# Nanobody substitutions against a SigE family sigma factor

The target is a SigE family RNA polymerase sigma factor from Acidimicrobiia.

Target sequence: MTIPCEDPRSAAEDGHAREPSSFDRFFRDQYPTTVRLAHLLTGSNAIAEELAQDAFAQIYRRFDTIREPRPYLRATTVNVCRNWHRRRTREVDRFRRHGATTTDASDPVDELIDIIADLSYRQRAVVVMRYWLDLSEADIAQALECRPGTVKSLHSRALAAIRKELP

Starting nanobody, numbered sequentially along the chain: QVQLVESGGGLVQAGGSLRLSCAASGSDLLLLRSGWYRQAPGKQRELVAAIRIRGITNYADSVKGRFTLSRDNAKNTVYLQMNSLKPEDTAVYYCNVRGGGEYWGQGTQVTVSS

Folding the sequences together gives this model.
Amino acid sequence: MTIPCEDPRSAAEDGHAREPSSFDRFFRDQYPTTVRLAHLLTGSNAIAEELAQDAFAQIYRRFDTIREPRPYLRATTVNVCRNWHRRRTREVDRFRRHGATTTDASDPVDELIDIIADLSYRQRAVVVMRYWLDLSEADIAQALECRPGTVKSLHSRALAAIRKELP
Amino acid sequence: QVQLVESGGGLVQAGGSLRLSCAASGSDLLLLRSGWYRQAPGKQRELVAAIRIRGITNYADSVKGRFTLSRDNAKNTVYLQMNSLKPEDTAVYYCNVRGGGEYWGQGTQVTVSS
């Protein structure tokens, strides 16, 4: 979903430049972070934009009724990516292991994706939300729809697995 | 949240060495980029050394070959070994950690006398 820029010739019938709607501001503010979250969760930049747009479309329908749109968007994004991951898990994992070239990427996002590539989805989600979004255990539990104790366990197992892959 | 505590600064004569430590709590440096900046009086804060998650390091030209950045993931600590110190290395040294956000320590003073 693309939010158009103001067009003075086409938008100025009442004599004032139009201000972005509250959803338009929310979209603009949150889109880069949401795409980055989806990219980290799926490992694919191309799919990440599609899934982020799907998450925003779901929120758009209900935006005016959502008390806390940022946490809601986060949970929606995690769920959309989880559903995509479930449908494609074996093929995506095989493609990444077979065709992906791991380099010392200059982009921090690409570096993190490579390091978390072999984690389960929920382990990956915990690491991304903890270290990239700096979310509390409680916020992560809310986003994953699980108990905080489950987040602790996923986090510990994720770190153990990552330590085996790093020098 | 993430807290960074620097230590190891002090007064040292030119040609000497110091080792700065930055201990992190509230997060795990394993999955974060980290490094050191410095700020001399009246000057802007400048990068000294940085380390990526996979351990690739980069250094400011002025310290290359004299300073070594390392990370001990087991101790959740990043180090800056400073050798062949010069008076122009005198500054407050700040630990910096990056993920989705950016975090700074309070700084540790390094003074190099001639």

Nobody has measured binding here, so every structure and outcome is a computed prediction.

## CDR2 and the neighbouring loops

Arg52Ser, Arg98Phe and Glu102Asp in the binder together strengthen predicted binding, making this variant the current lead. Position 52 trades packing against target Ser106 for a hydrogen bond to target Glu111, while binder Arg33 loses its salt bridge to that glutamate. In CDR3, Arg98 had no steady partner, whereas Phe98 rests against target Pro108 and Trp132, a natural setting for an aromatic ring. Position 102 has no lasting contact either way. No single substitution can take the credit.

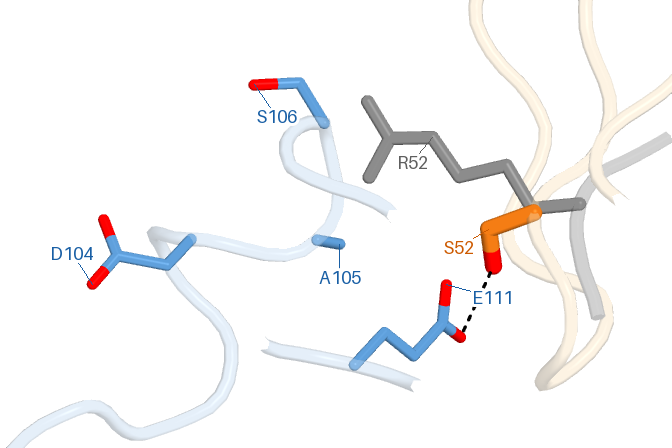
Arg52Ser, old side chain gray and new one orange, with target Asp104, Ala105, Ser106 and Glu111 in blue. Here and below, any dashes link polar atoms that lie close in one sampled model; some don't hold up in repeat predictions, and the text doesn't count them.

With Leu31Phe, Ser52Arg and Thr57Ile, the binder's modelled hold loosens sharply. Phe31 reaches more of the target's hydrophobic surface, including Leu112, Ile115 and Val127, and Arg52 forms a salt bridge with target Glu111. Position 57 stays out of contact. However, binder Arg54 lets go of Glu111 and Phe98 leaves target Trp132, so the bulkier residues may be displacing useful contacts.

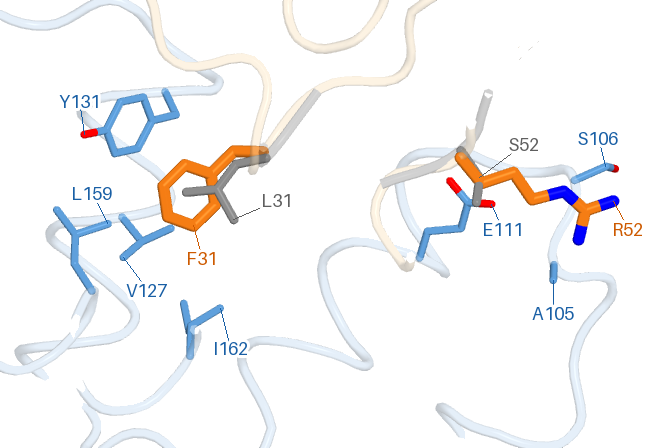
Leu31Phe and Ser52Arg, with target Glu111, Val127, Tyr131 and Ile162.

## The CDR1 loop

Asp28Met, Ser52His and Gly99Ile are predicted to be far worse than the current lead. The variant cannot be placed reliably, so its contacts are unknown. It gives up Asp28's salt bridge to target Arg163, changes the serine bonded to target Glu111, and adds bulk beside target Tyr131 and Trp132. Any of these could matter.

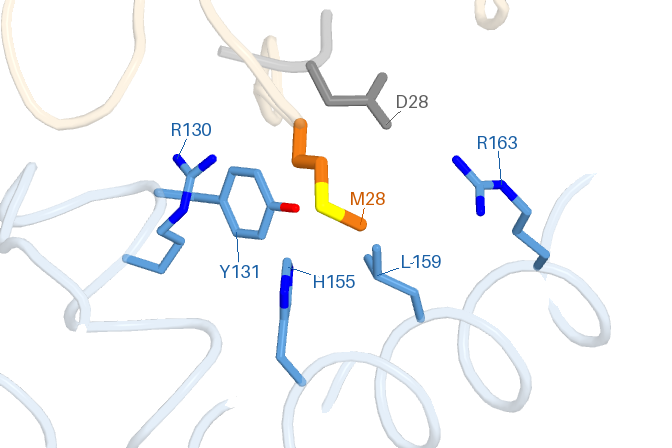
Asp28Met laid onto the earlier design's pose, with target Tyr131, His155 and Arg163.

Following Leu30Val, Leu31Arg and Tyr103Trp, the complex shows severely impaired predicted binding, with no dependable pose. In the lead, Leu30 lies against target Arg163 and Leu166, Leu31 against target Tyr131 and Ile162, and Tyr103 only grazes target Asp134. A charge in Leu31's greasy surroundings is a plausible culprit, though it is not tested alone.

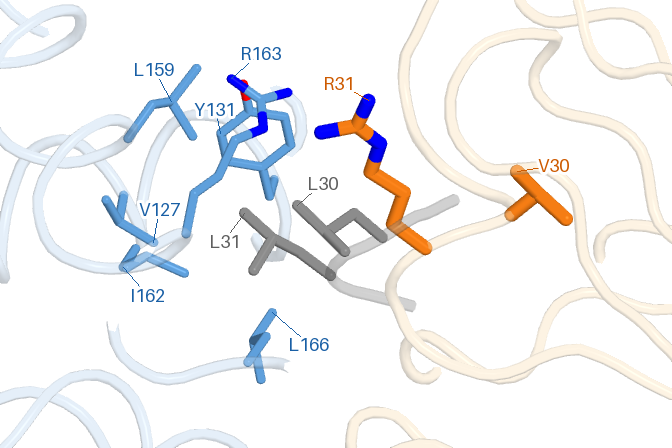
Leu31Arg and Leu30Val laid onto the earlier design's pose, with target Tyr131, Ile162, Arg163 and Leu166.

Arg33Glu alone makes computed binding deteriorate steeply. Arginine packs against target Pro108, but the shorter glutamate hardly reaches it, and binder Phe98 also loses target Trp132. Reversing the charge near the target's acidic Glu111 may add to the cost.

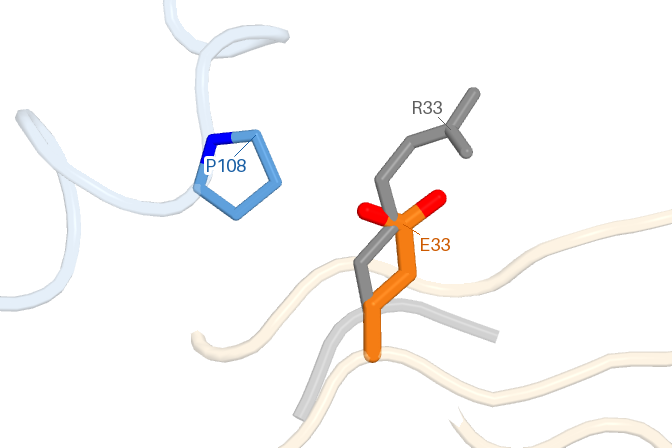
Arg33Glu, with target Pro108.

Asp28Asn, Leu32Asp and Phe98Leu greatly weaken predicted binding, and the binder's placement becomes uncertain. Asn28 lacks the charge that paired with target Arg163, Asp32 introduces a carboxylate where leucine brushed target Tyr131 and Trp132, and Leu98 removes the ring that met target Pro108 and Trp132. Their shares cannot be separated.

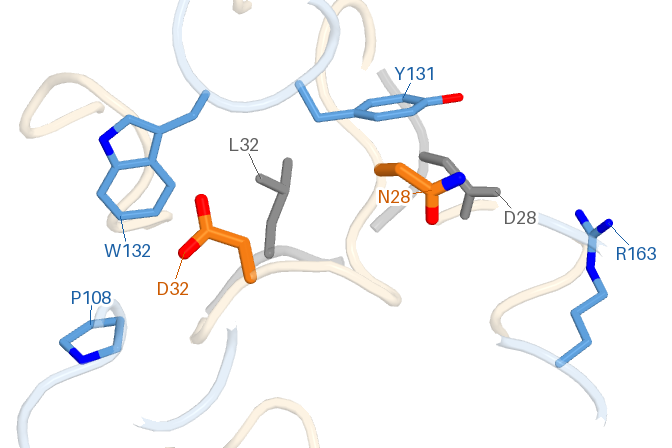
Asp28Asn and Leu32Asp, with target Pro108, Tyr131, Trp132 and Arg163.

## CDR3 and position 33 of CDR1

With Gly101Arg, the predicted hold tightens, and this variant becomes the current lead, retaining Ser52, Phe98 and Asp102. Neither glycine nor arginine touches the target steadily here, so the contacts do not explain the gain.

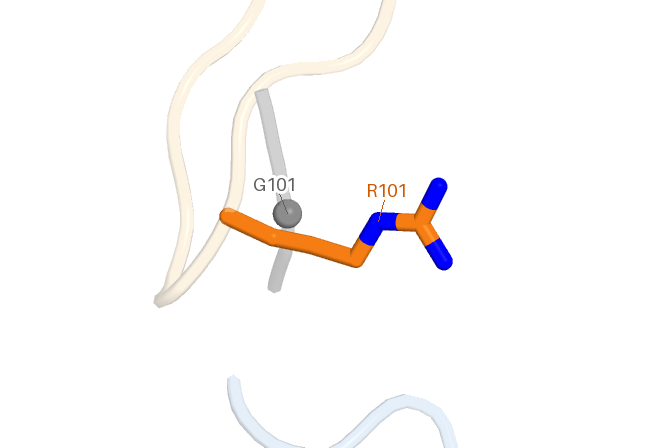
Gly101Arg, with no target residue close enough to draw.

Ile56Thr with Gly99Ser comes out worse than the current lead in the prediction. Where glycine only skimmed target Tyr131 and Trp132, Ser99 hydrogen-bonds to the Tyr131 backbone. Meanwhile the smaller, more polar Thr56 loses isoleucine's packing on target Ala105, and binder Tyr103 replaces Gln1 as a hydrogen-bond partner of target Asp134.

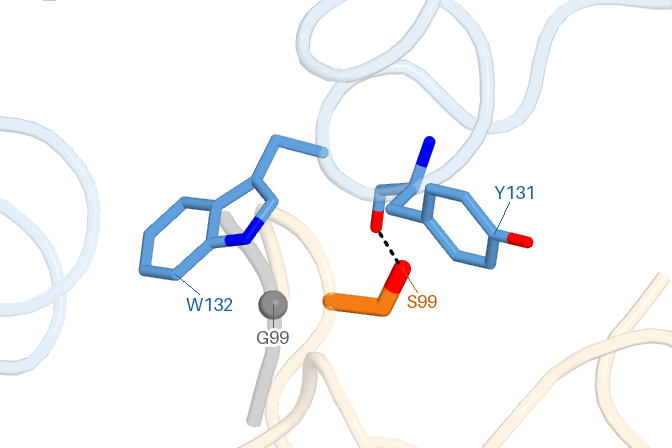
Gly99Ser, with target Tyr131 and Trp132.

Following Gly99Ser alone, modelled binding is also impaired. The serine again bonds to the backbone of target Tyr131, but binder Leu31 loses its backbone hydrogen bond to target Trp132. In this setting the new bond apparently does not repay the disturbance around it.

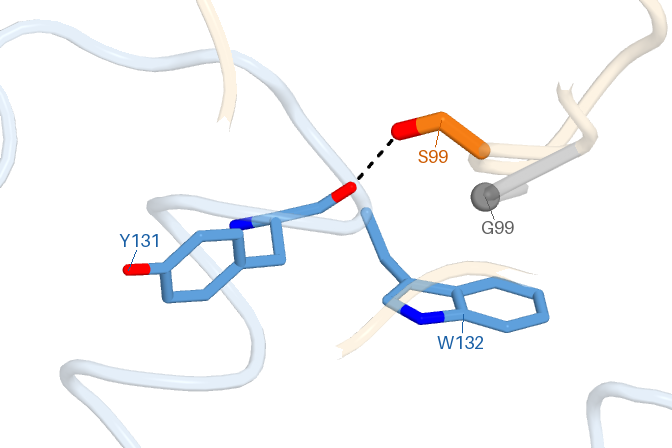
Gly99Ser, with target Tyr131 and Trp132.

Combining Arg33Glu, Ile56Thr and Gly99Ser makes predicted binding deteriorate against the current lead. CDR3 gains polar contacts: Ser99 with target Tyr131, Gly100 with target Trp132, and a salt bridge from Arg101 to target Asp134. But Thr56 leaves target Ala105, and Glu33, while still packing on target Pro108, sits close to the like charge of target Glu111. Repulsion there may offset the gains.

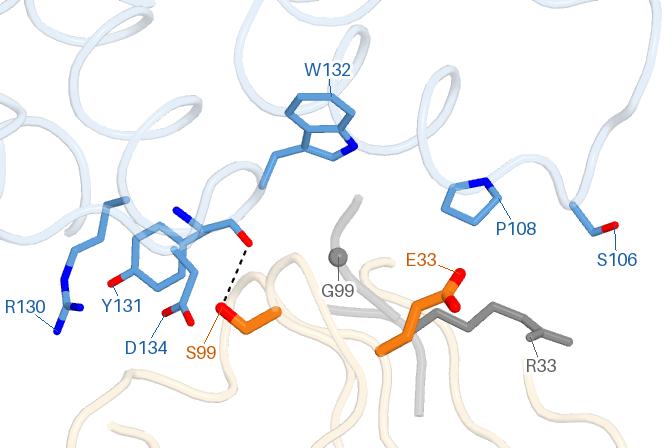
Gly99Ser and Arg33Glu, with target Pro108, Tyr131, Trp132 and Asp134.

Arg33Glu by itself, now on the Arg101 background, again weakens predicted binding drastically. Packing against target Pro108 dwindles to a graze, and binder Gln1 loses its backbone bond to target Asp134. The repeat suggests that this pose favors arginine's length, its charge or both.

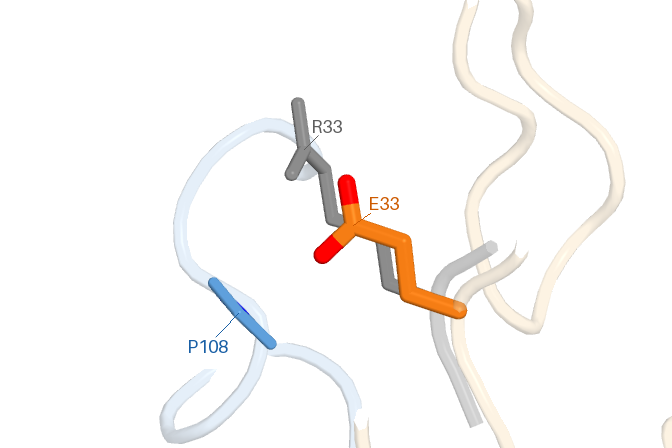
Arg33Glu, with target Pro108.

With Arg33Glu and Gly99Ser, the computed hold loosens, though less than with Arg33Glu alone. Glu33 scarcely meets target Pro108, Ser99 bonds to the backbone of target Tyr131, and binder Leu31 loses its bond to target Trp132. Serine is costly on its own yet softens the glutamate's penalty, so its effect seems to depend on context.

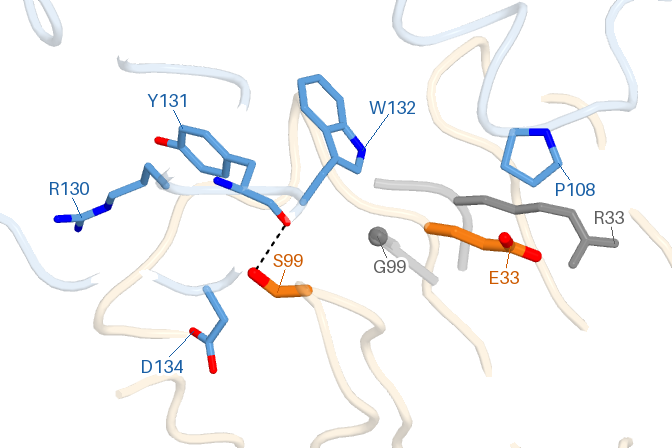
Gly99Ser and Arg33Glu, with target Pro108, Tyr131, Trp132 and Asp134.

## CDR1 and its neighbours

Leu31Ile with Gly99Ser is predicted to be better than the current lead and takes its place. Leu31 packed on target Tyr131 and Ile162, yet Ile31 has no steady contact, and Ser99 only brushes Tyr131. Instead, the pose shifts. Binder Asp28 gains a backbone hydrogen bond to target Tyr131 and packs on target His155, Leu29 makes a backbone bond to target Arg163, and Arg33 leaves target Pro108.

Since Gly99Ser alone lost ground, Leu31Ile makes the difference on that background, perhaps because its branching near the backbone reshapes CDR1. Whether it would help without Ser99 is untested.

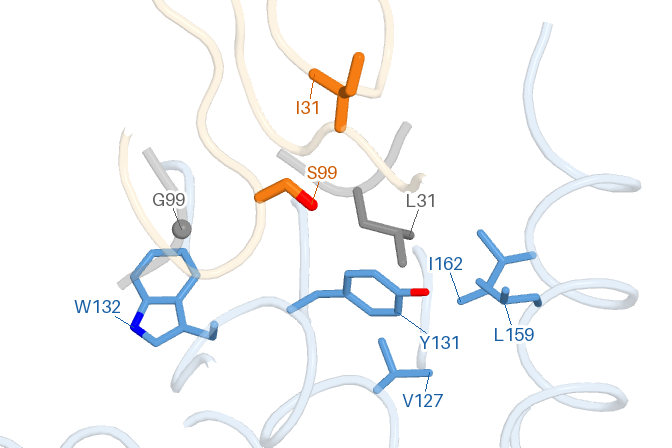
Leu31Ile and Gly99Ser, with target Tyr131, Trp132, Leu159 and Ile162.

Following Asp28Pro and Ser52Arg, the complex shows impaired predicted binding. Pro28 keeps the backbone bond to target Tyr131 but loses the packing on target His155 and Leu159. Arg52 replaces serine's hydrogen bond to target Glu111 with a salt bridge, which again fails to bring a net gain.

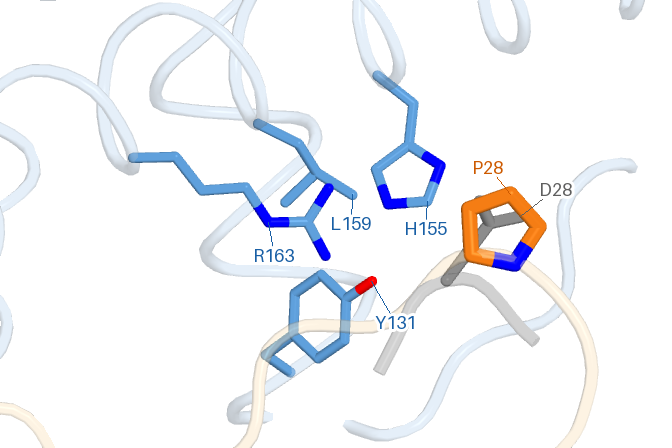
Asp28Pro, with target Tyr131, His155, Leu159 and Arg163.

Leu32Phe and Ile56Arg make modelled binding deteriorate heavily. Leu32 sits among target Leu112, Tyr131 and Trp132, whereas the larger Phe32 loses Trp132. Arg56 only skims target Ala105, which isoleucine packed against. The pose moves, and although binder Asp28 regains its salt bridge to target Arg163, the backbone bonds from Asp28 and Leu29 disappear. The ring may fit this pocket poorly, but the arginine could also be responsible.

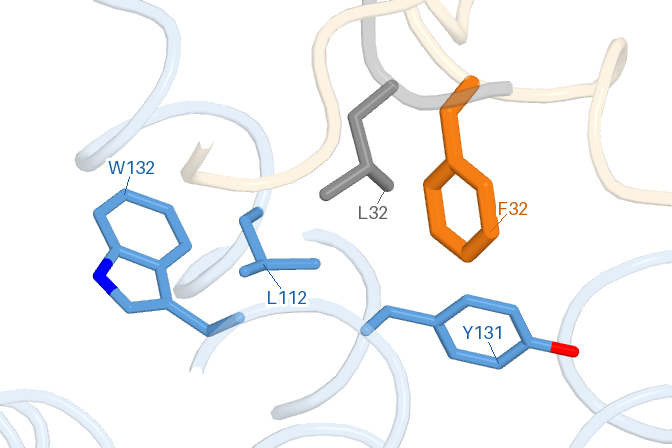
Leu32Phe, with target Leu112, Tyr131 and Trp132.

Asp28Gly, Ser99Gly and Arg101Pro strongly weaken predicted binding and leave no trustworthy pose. They remove the side chain lying against target His155 and Leu159, undo the serine beside target Tyr131, and eliminate the salt bridge that Arg101 now makes with target Asp134. Glycine and proline may also alter the loop shapes.

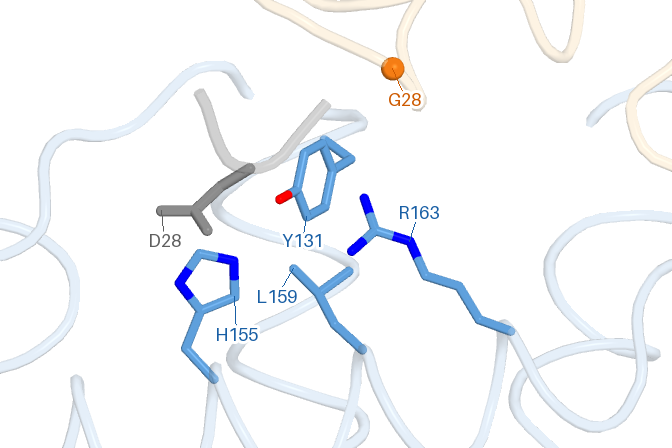
Asp28Gly laid onto the earlier design's pose, with target Tyr131, His155, Leu159 and Arg163.

## What this target wants from a binder

The best design overall carries Leu31Ile, Arg52Ser, Arg98Phe, Gly99Ser, Gly101Arg and Glu102Asp. It is predicted to bind far better than the start, with a confidently modelled interface.

Final sequence: QVQLVESGGGLVQAGGSLRLSCAASGSDLLILRSGWYRQAPGKQRELVAAISIRGITNYADSVKGRFTLSRDNAKNTVYLQMNSLKPEDTAVYYCNVFSGRDYWGQGTQVTVSS

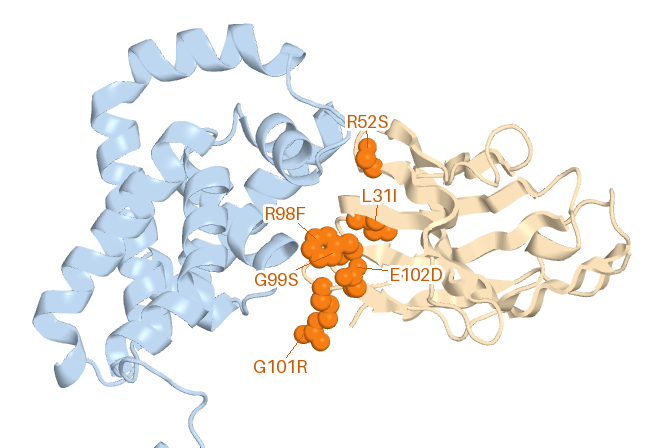
The whole final complex, target pale blue and binder pale orange, with side chains that differ from the start as orange spheres.

The predictions favor nonpolar side chains on the target's hydrophobic face. Binder Leu30 covers target Tyr131, Leu159 and Ile162, Leu32 meets target Leu112, Tyr131 and Trp132, and Phe98 adds a ring against Trp132. In CDR2, Ile53 packs on target Ile115 and Leu166, Arg54 on target Glu111 and Ile115, and Ile56 on target Ala105.

Around that core, they favor a small hydrogen-bonding residue at binder position 52 for target Glu111, and arginine at 101 for target Asp134. Backbone bonds run from binder Asp28 and Gly100 to target Tyr131, and from Leu29 to target Arg163. Ile31 and Ser99 are best kept as a pair, since they appear to set the pose more than to grip the target.

The clearest thing to avoid is glutamate at binder position 33, although it is not retested in the final pose. Replacing Asp28 or Ile56, enlarging Ser52, or putting charge or an aromatic ring at 31 or 32 also accompanies predicted losses, but always alongside other substitutions, so those cautions are less certain.